Mutations in a minibinder against the N-acetyltransferase GCN5

The target is the N-acetyltransferase GCN5 from Alphaproteobacteria.

Target sequence: MIPAPEVQIDYAREARIGVEEYRQVLLESGLSRIRPVNDDARLAAIIEGSNLIVTARRAGILVGFARGVTDSSWVCYLADLAVSPSVQGLGVGRGLMDESYRQLGDGVGVILASVPEAVGFYEKSGMERIPNVFWHHRRF

Starting binder sequence: EIERLAREAARAPDPALRRFINHQPLSRRLMAELRADLAERERAGGGTMSSEEKNRVYEEYARRMDEINETFARIFKEARQ

Predicted complex (target, then binder):
């Protein structure tokens, strides 16, 4: 028998999320390949160090999130946007972005580095590609 | 079994729920298996596990998650004809 789950997806800003639910969505979405999902202390530090966390929850279950670092006045670096495939096609990525914009306010610009597969999503959402971005790579 | 559950989900009456039915329970079950596997390996290793061993386990479960995701994507594409 297939359960009849709650259809509504709740968007909210949360001060923190659990390491295990963070890991689960990273694994479900495939973002785990570029995040340190095997290192509990590092995942906890990432969560603690992020002052913008916007969640998408269905029946209390984390099904997507947007994670960023912001001064809350001028700029936000959006470090994660992850959506569980189980809610694909329901506009969750757009919902997470919209809620992030609401939480940050119109005075805060948002910058991110997209994986190649998501470039179309961000362009379609109206974000401008900019060519003058530089990255100093992590050593580990 | 993944294919059977994906086909059942693809027939669900509400299109907004189709991927959530069976897909989410499968992925949640896989995550529970991962947690149990890691706990057992740590216990067998005297309470520790190397970063390399952890990474190999996570890679295996990421591969299994990919199988679920790809199977559902394929079956749902077939259902659209």
């Amino acid at each position: 028998m297939i359960p009849a789950p709650e259809v509504q997806i709740d968007y909210a800003r949360e001060a923190r999320i659990g390491v295990e639910e963070y890991r689960q969505v990273l694994l479900e979405s495939g973002l785990s390949r570029i995040r340190p999902v095997n290192d509990d202390a590092r995942l906890a530090a990432i969560i603690e160090g992020s002052n913008l966390i916007v969640t998408a929850r269905r029946a209390g279950i984390l099904v997507g999130f947007a994670r960023g670092v912001t001064d809350s006045s001028w700029v936000c670096y959006l470090a994660d946007l992850a959506v569980s495939p189980s809610v694909q096609g329901l506009g969750v990525g757009r919902g997470l972005m919209d809620e992030s914009y609401r939480q940050l306010g119109d005075g805060v610009g948002v910058i991110l580095a997209s994986v190649p597969e998501a470039v179309g999503f961000y362009e379609k959402s109206g974000m401008e590609r900019i060519p003058n971005v530089f990255w100093h790579h992590r050593r580990f | 079994e993944i294919e059977r559950l994906a086909r059942e989900a693809a027939r669900a009456p509400d299109p907004a729920l189709r991927r959530f039915i069976n897909h989410q329970p499968l992925s949640r079950r896989l995550m529970a298996e991962l947690r149990a596997d890691l706990a057992e390996r740590e216990r067998a290793g005297g309470g520790t596990m190397s970063s390399e061993e952890k990474n190999r386990v996570y890679e295996e479960y990421a591969r299994r998650m990919d199988e679920i995701n790809e199977t559902f994507a394929r079956i749902f594409k077939e259902a659209r004809q």

All structures and effects here are computed rather than measured, with each effect drawn from a comparison of predicted interfaces.

1. The first candidate combines L17E and Q24R in the binder's second helix with E59A in its third. L17 packs against target P5 and V7, binder Q24 hydrogen-bonds to target S86, and E59 has no stable contact. The set is predicted to diminish binding, and the starting design remains the running best. No reliable pose emerges. Charging a hydrophobic contact may be costly, but the mutations cannot be judged separately.

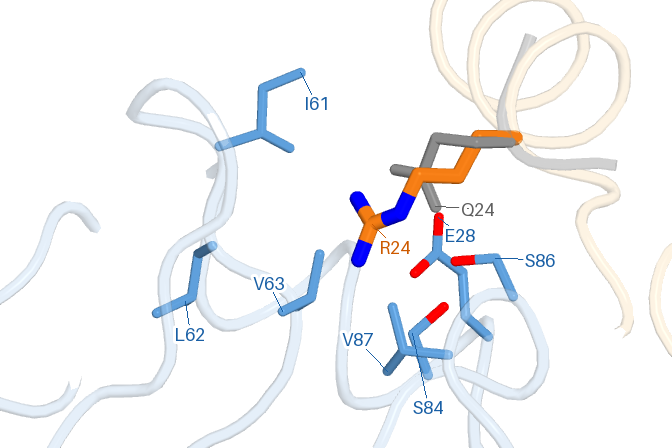
Q24R near target E28, I61 and S86, with the variant laid onto the earlier design's pose (old side chain gray, new one orange, target residues blue). These views use one predicted model apiece and draw its polar contacts as dashes; the text goes by what most predictions agree on, which may be fewer bonds.

2. F20L alters a second-helix residue that lies against target R58 and shares a backbone hydrogen bond with S86. The mutation is predicted to be harmless but brings no gain, so F20 stays. Leucine packs against target P5, V7, R58 and L90, while binder Q24 switches its hydrogen bond from S86 to R58. The wider hydrophobic contact may offset the loss of the backbone bond.

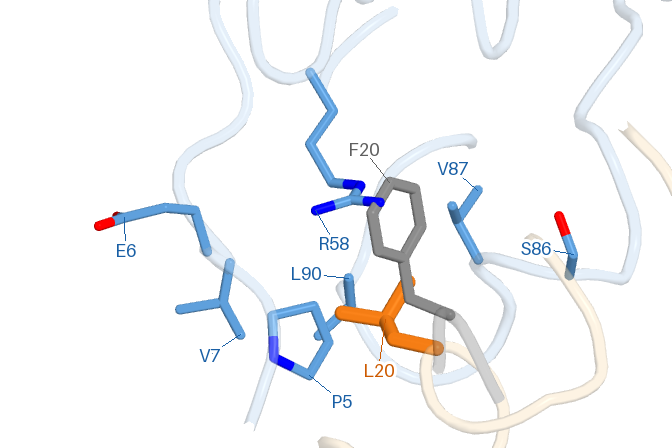
F20L among target P5, V7, R58, S86 and L90.

3. S51N changes a third-helix serine that only grazes target N38. It is predicted to boost binding greatly, and this candidate becomes the running best. Asparagine also just brushes N38, so local contacts do not explain the gain. Further away, binder R19 acquires hydrogen bonds to target Q88 and the P85 backbone, and F20 reaches target V63.

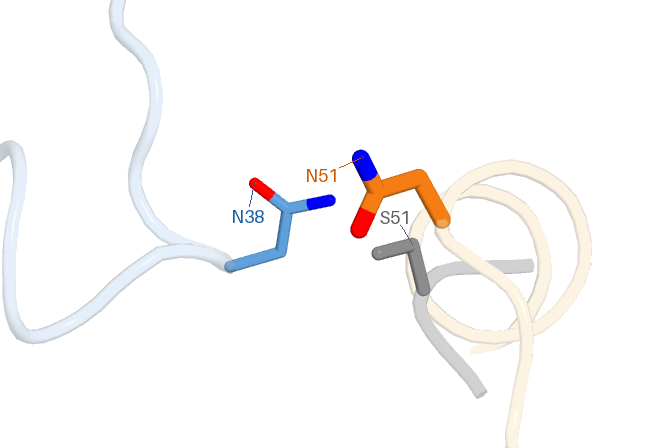
S51N beside target N38.

4. D66A removes the third-helix carboxylate that forms a salt bridge with target R33. A large loss of binding is predicted, and D66 is retained. The binder has no dependable placement. Since alanine cannot pair with arginine, the likely inference is that this bridge helps anchor the helix.

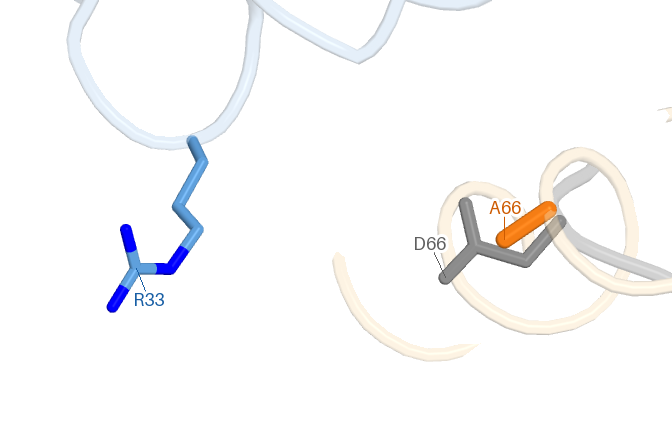
D66A opposite target R33.

5. L17D, R19Y and N51D come together. In the running best, L17 lightly touches target P5 and R58, R19 hydrogen-bonds to target P85 and Q88, and N51 skims target N38. The combination is predicted to be very harmful and is dropped. Its pose is uncertain. Tyrosine may be unable to reproduce the arginine's bonds, though either new aspartate could also be responsible.

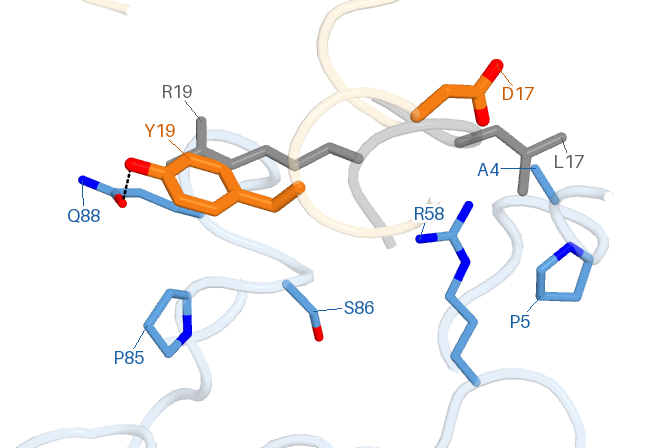
R19Y and L17D near target P5, R58, P85, S86 and Q88.

6. F20N puts a small amide in place of the ring that now rests on target strand residues R58, I61 and V63. Binding is predicted to diminish sharply, so the running best stands. No convincing complex forms. Given the earlier tolerance of leucine, this position probably needs hydrophobic bulk, though not necessarily a ring.

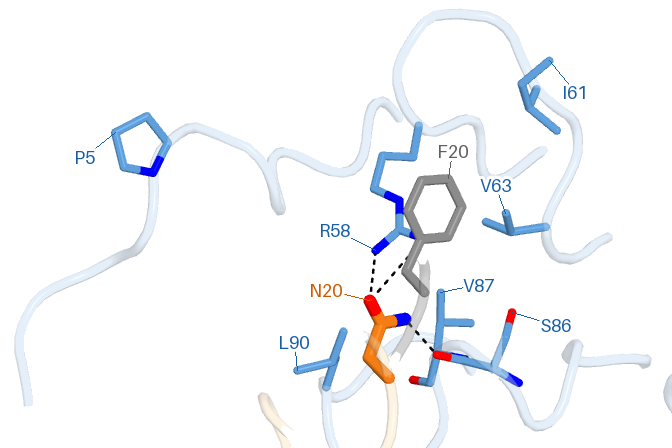
F20N facing target R58, I61, V63 and L90.

7. N51S, N55D and A62G all fall in the third helix. N51 grazes target N38, N55 hydrogen-bonds to it, and A62 sits at the edge of target L27, S32 and R33. Together they are predicted to be strongly harmful, and none is kept. The placement is unresolved. Glycine tends to destabilize helices and aspartate lacks asparagine's side-chain donor, so either might contribute.

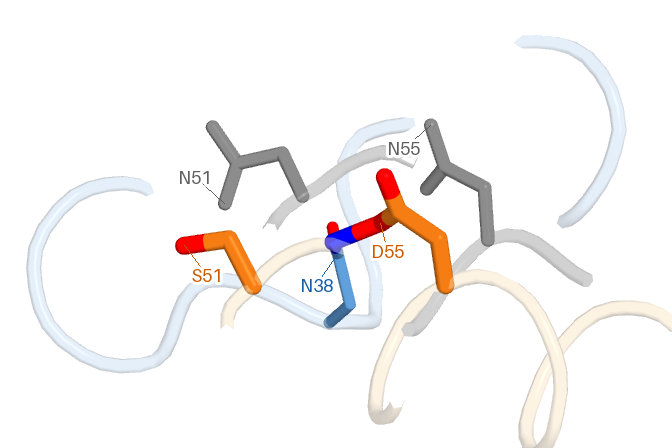
N55D and N51S around target N38.

8. The next candidate carries R19D, I21L and N51D. R19 bonds to the target's P85 backbone and Q88, whereas I21 and N51 make marginal contact with target I2 and N38, respectively. Predicted binding falls steeply, leaving the running best unchanged. There is no trustworthy pose to inspect. The charge reversal at position 19 is a plausible cause, but it is not isolated here.

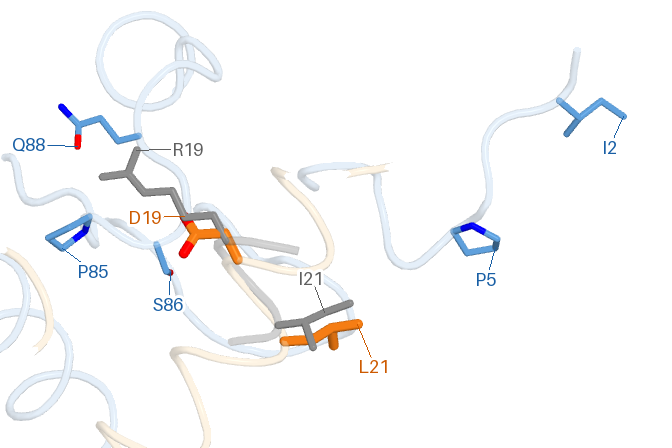
R19D and I21L near target I2, P5, P85, S86 and Q88.

9. R19E alone replaces the arginine that bonds to target P85 and Q88. It is predicted to diminish binding severely and is set aside. Glutamate makes only faint contact with P85 and S86. Other links vanish too: binder F20 to target S86, Y58 to the target V37 backbone, and E59 to target R33. A carboxylate cannot donate a hydrogen bond to a backbone carbonyl, and this mismatch may unsettle the whole pose.

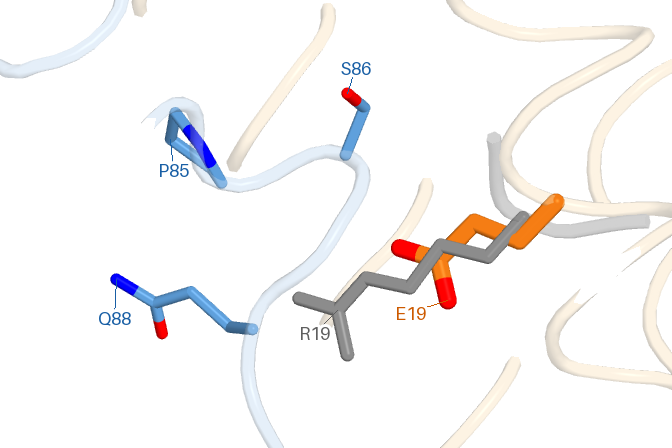
R19E beside target P85, S86 and Q88.

10. N51S and A62G return, now with M65F. N51 and A62 touch the target only lightly, while M65, also in the third helix, packs on target helix residues L27 and E28. The prediction is that the trio is very harmful, and it is discarded. No clear pose results. The two mutations shared with candidate 7 are suspects, although neither is singled out.

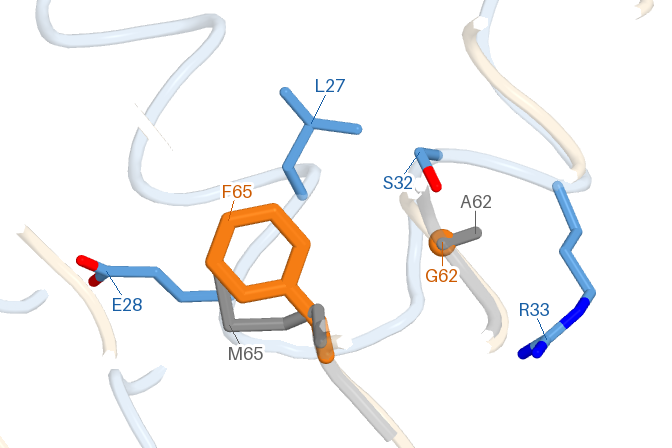
M65F and A62G along target L27, E28, S32 and R33.

11. L34I is combined with E59Q and N69Q. Second-helix L34 brushes target L27, and E59 forms a salt bridge with target R33. Third-helix N69 bonds to the target E28 backbone and packs on P85. These mutations are predicted to diminish binding greatly and are not carried forward. With the pose in doubt, the cause is open, though a longer amide at position 69 could overshoot its backbone partner.

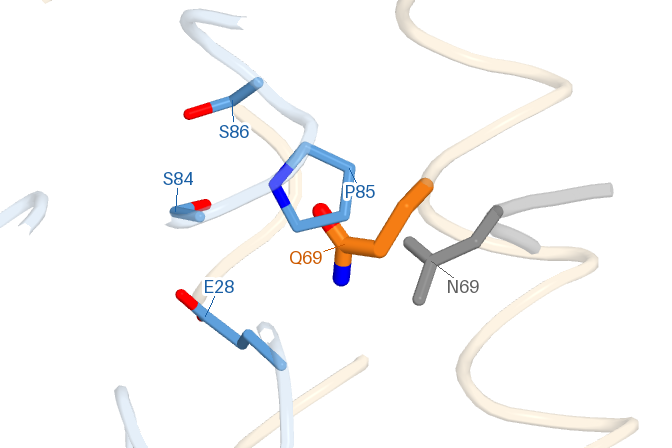
N69Q near target E28, S84, P85 and S86.

12. R19A, R35E and D66E alter charged residues. R19 bonds to target P85 and Q88, and D66 pairs with target R33. Second-helix R35 pairs with target E20 while lying close to the like charge of target R23. The candidate is predicted to bind far more weakly, so the running best holds. It lacks a credible pose. Any relief of repulsion from R23 is perhaps outweighed by disturbing the existing polar contacts.

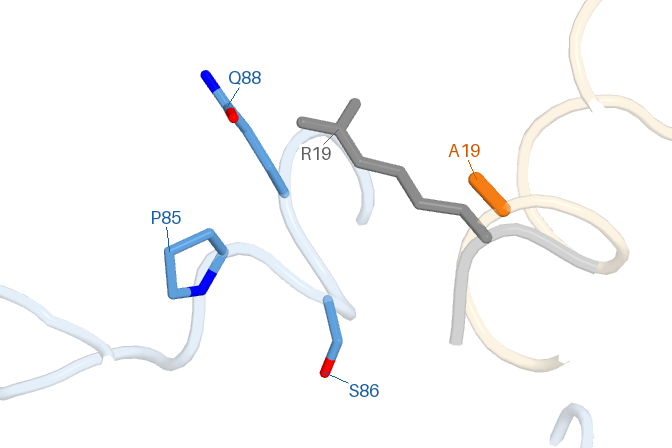
R19A next to target P85, S86 and Q88.

13. H23Y in the second helix joins E59I and M65F. H23 rests on target S86, E59 pairs with target R33, and M65 lies on target L27 and E28. The set is predicted to boost binding, and all three mutations enter the running best. Y23 spans target E28, P85 and S86, F65 keeps the methionine's partners, and I59 makes no lasting contact. Broader aromatic packing may be the reason, though no single mutation can be credited. The E59 bridge and the hydrogen bonds of R19 and N55 are lost, so they appear dispensable in this setting.

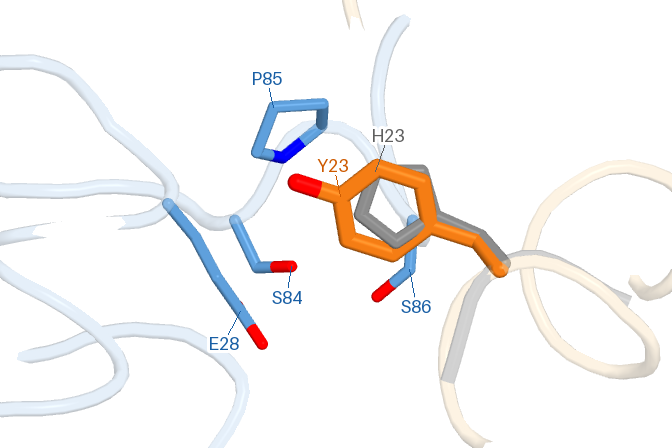
H23Y beside target E28, S84, P85 and S86.

14. F65Y adds a hydroxyl to the binder ring lying on target L27 and E28. It is predicted to leave binding essentially unchanged, and F65 stays. Tyrosine packs on the same residues without a new hydrogen bond, suggesting that the ring supplies the useful contact.

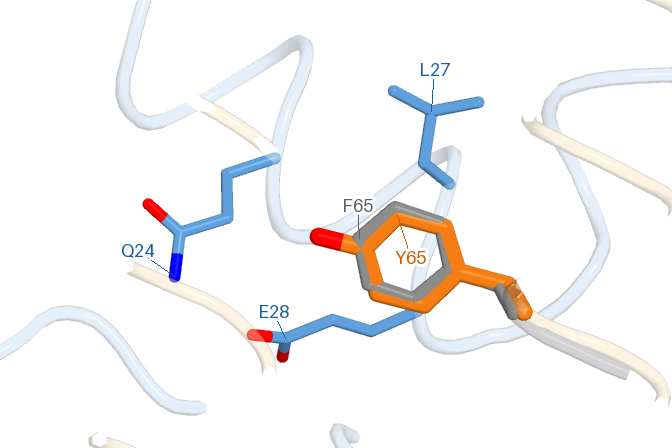
F65Y against target Q24, L27 and E28.

15. N51S restores the original serine. By now N51 makes a backbone hydrogen bond with target N38, and also bonds to and packs against target D39. The reversion is predicted to be helpful and becomes the running best. Serine keeps the N38 bond but gives up D39, while binder A16 settles on target L90 and R19 regains its bonds to P85 and Q88. Those R19 bonds also appeared with the opposite swap in candidate 3. Position 51 may therefore act through the overall pose, with a preference that depends on the surrounding sequence.

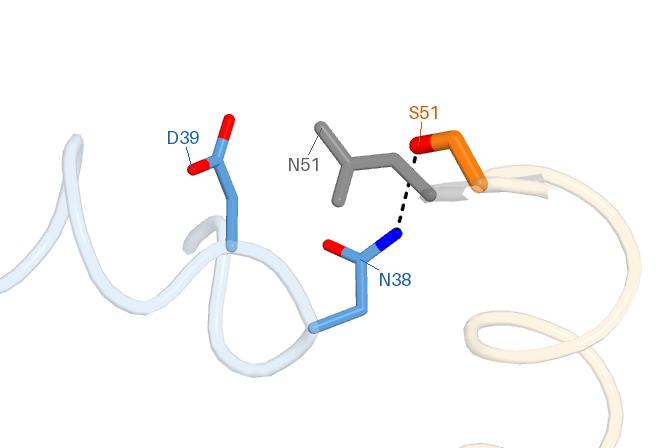
N51S beside target N38 and D39.

16. Y23M exchanges the binder ring spanning target E28, P85 and S86 for a flexible chain. The mutation is predicted to be harmful, and Y23 is kept. Methionine still touches P85 and S86 but not E28, and binder F20 loses its backbone bond to S86. Tyrosine probably fits better because it reaches both the target's helix and its loop.

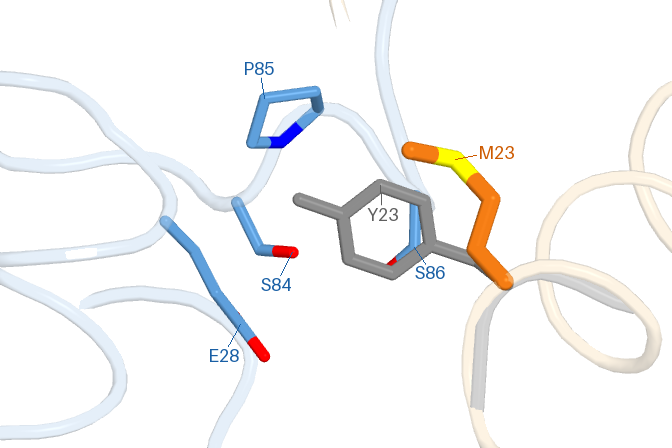
Y23M near target E28, S84, P85 and S86.

The best design overall is candidate 15, which differs from the start by H23Y, E59I and M65F. It has a confidently modelled interface and is predicted to bind far better than the starting design.

Final binder sequence: EIERLAREAARAPDPALRRFINYQPLSRRLMAELRADLAERERAGGGTMSSEEKNRVYIEYARRFDEINETFARIFKEARQ

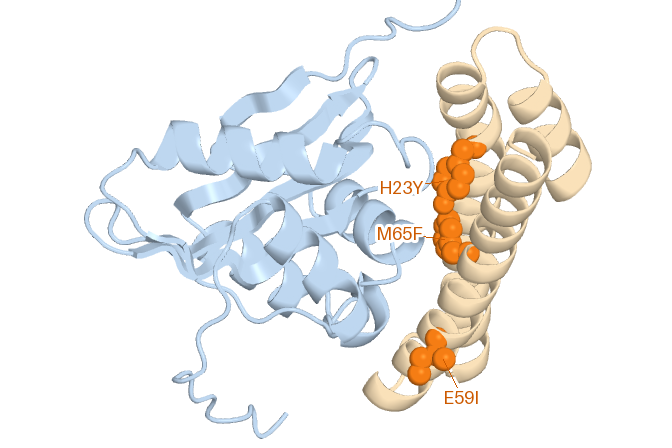
The whole final complex, with the target pale blue, the binder pale orange and side chains that differ from the start as orange spheres.

Against this target, the predictions favor a large hydrophobic residue at binder position 20, where phenylalanine covers target R58, I61 and V63. They favor arginine at 19 and tyrosine at 23 along the target loop from P85 to Q88, and aspartate at 66 opposite target R33. Either phenylalanine or tyrosine suits position 65, over target L27 and E28, while the preference at 51 depends on context. Binder M31, Y58 and N69 also contact the target, although none is tested alone. The clearest things to avoid are a small polar residue at 20, an acid at 19 and loss of the carboxylate at 66, with methionine at 23 carrying a smaller predicted cost.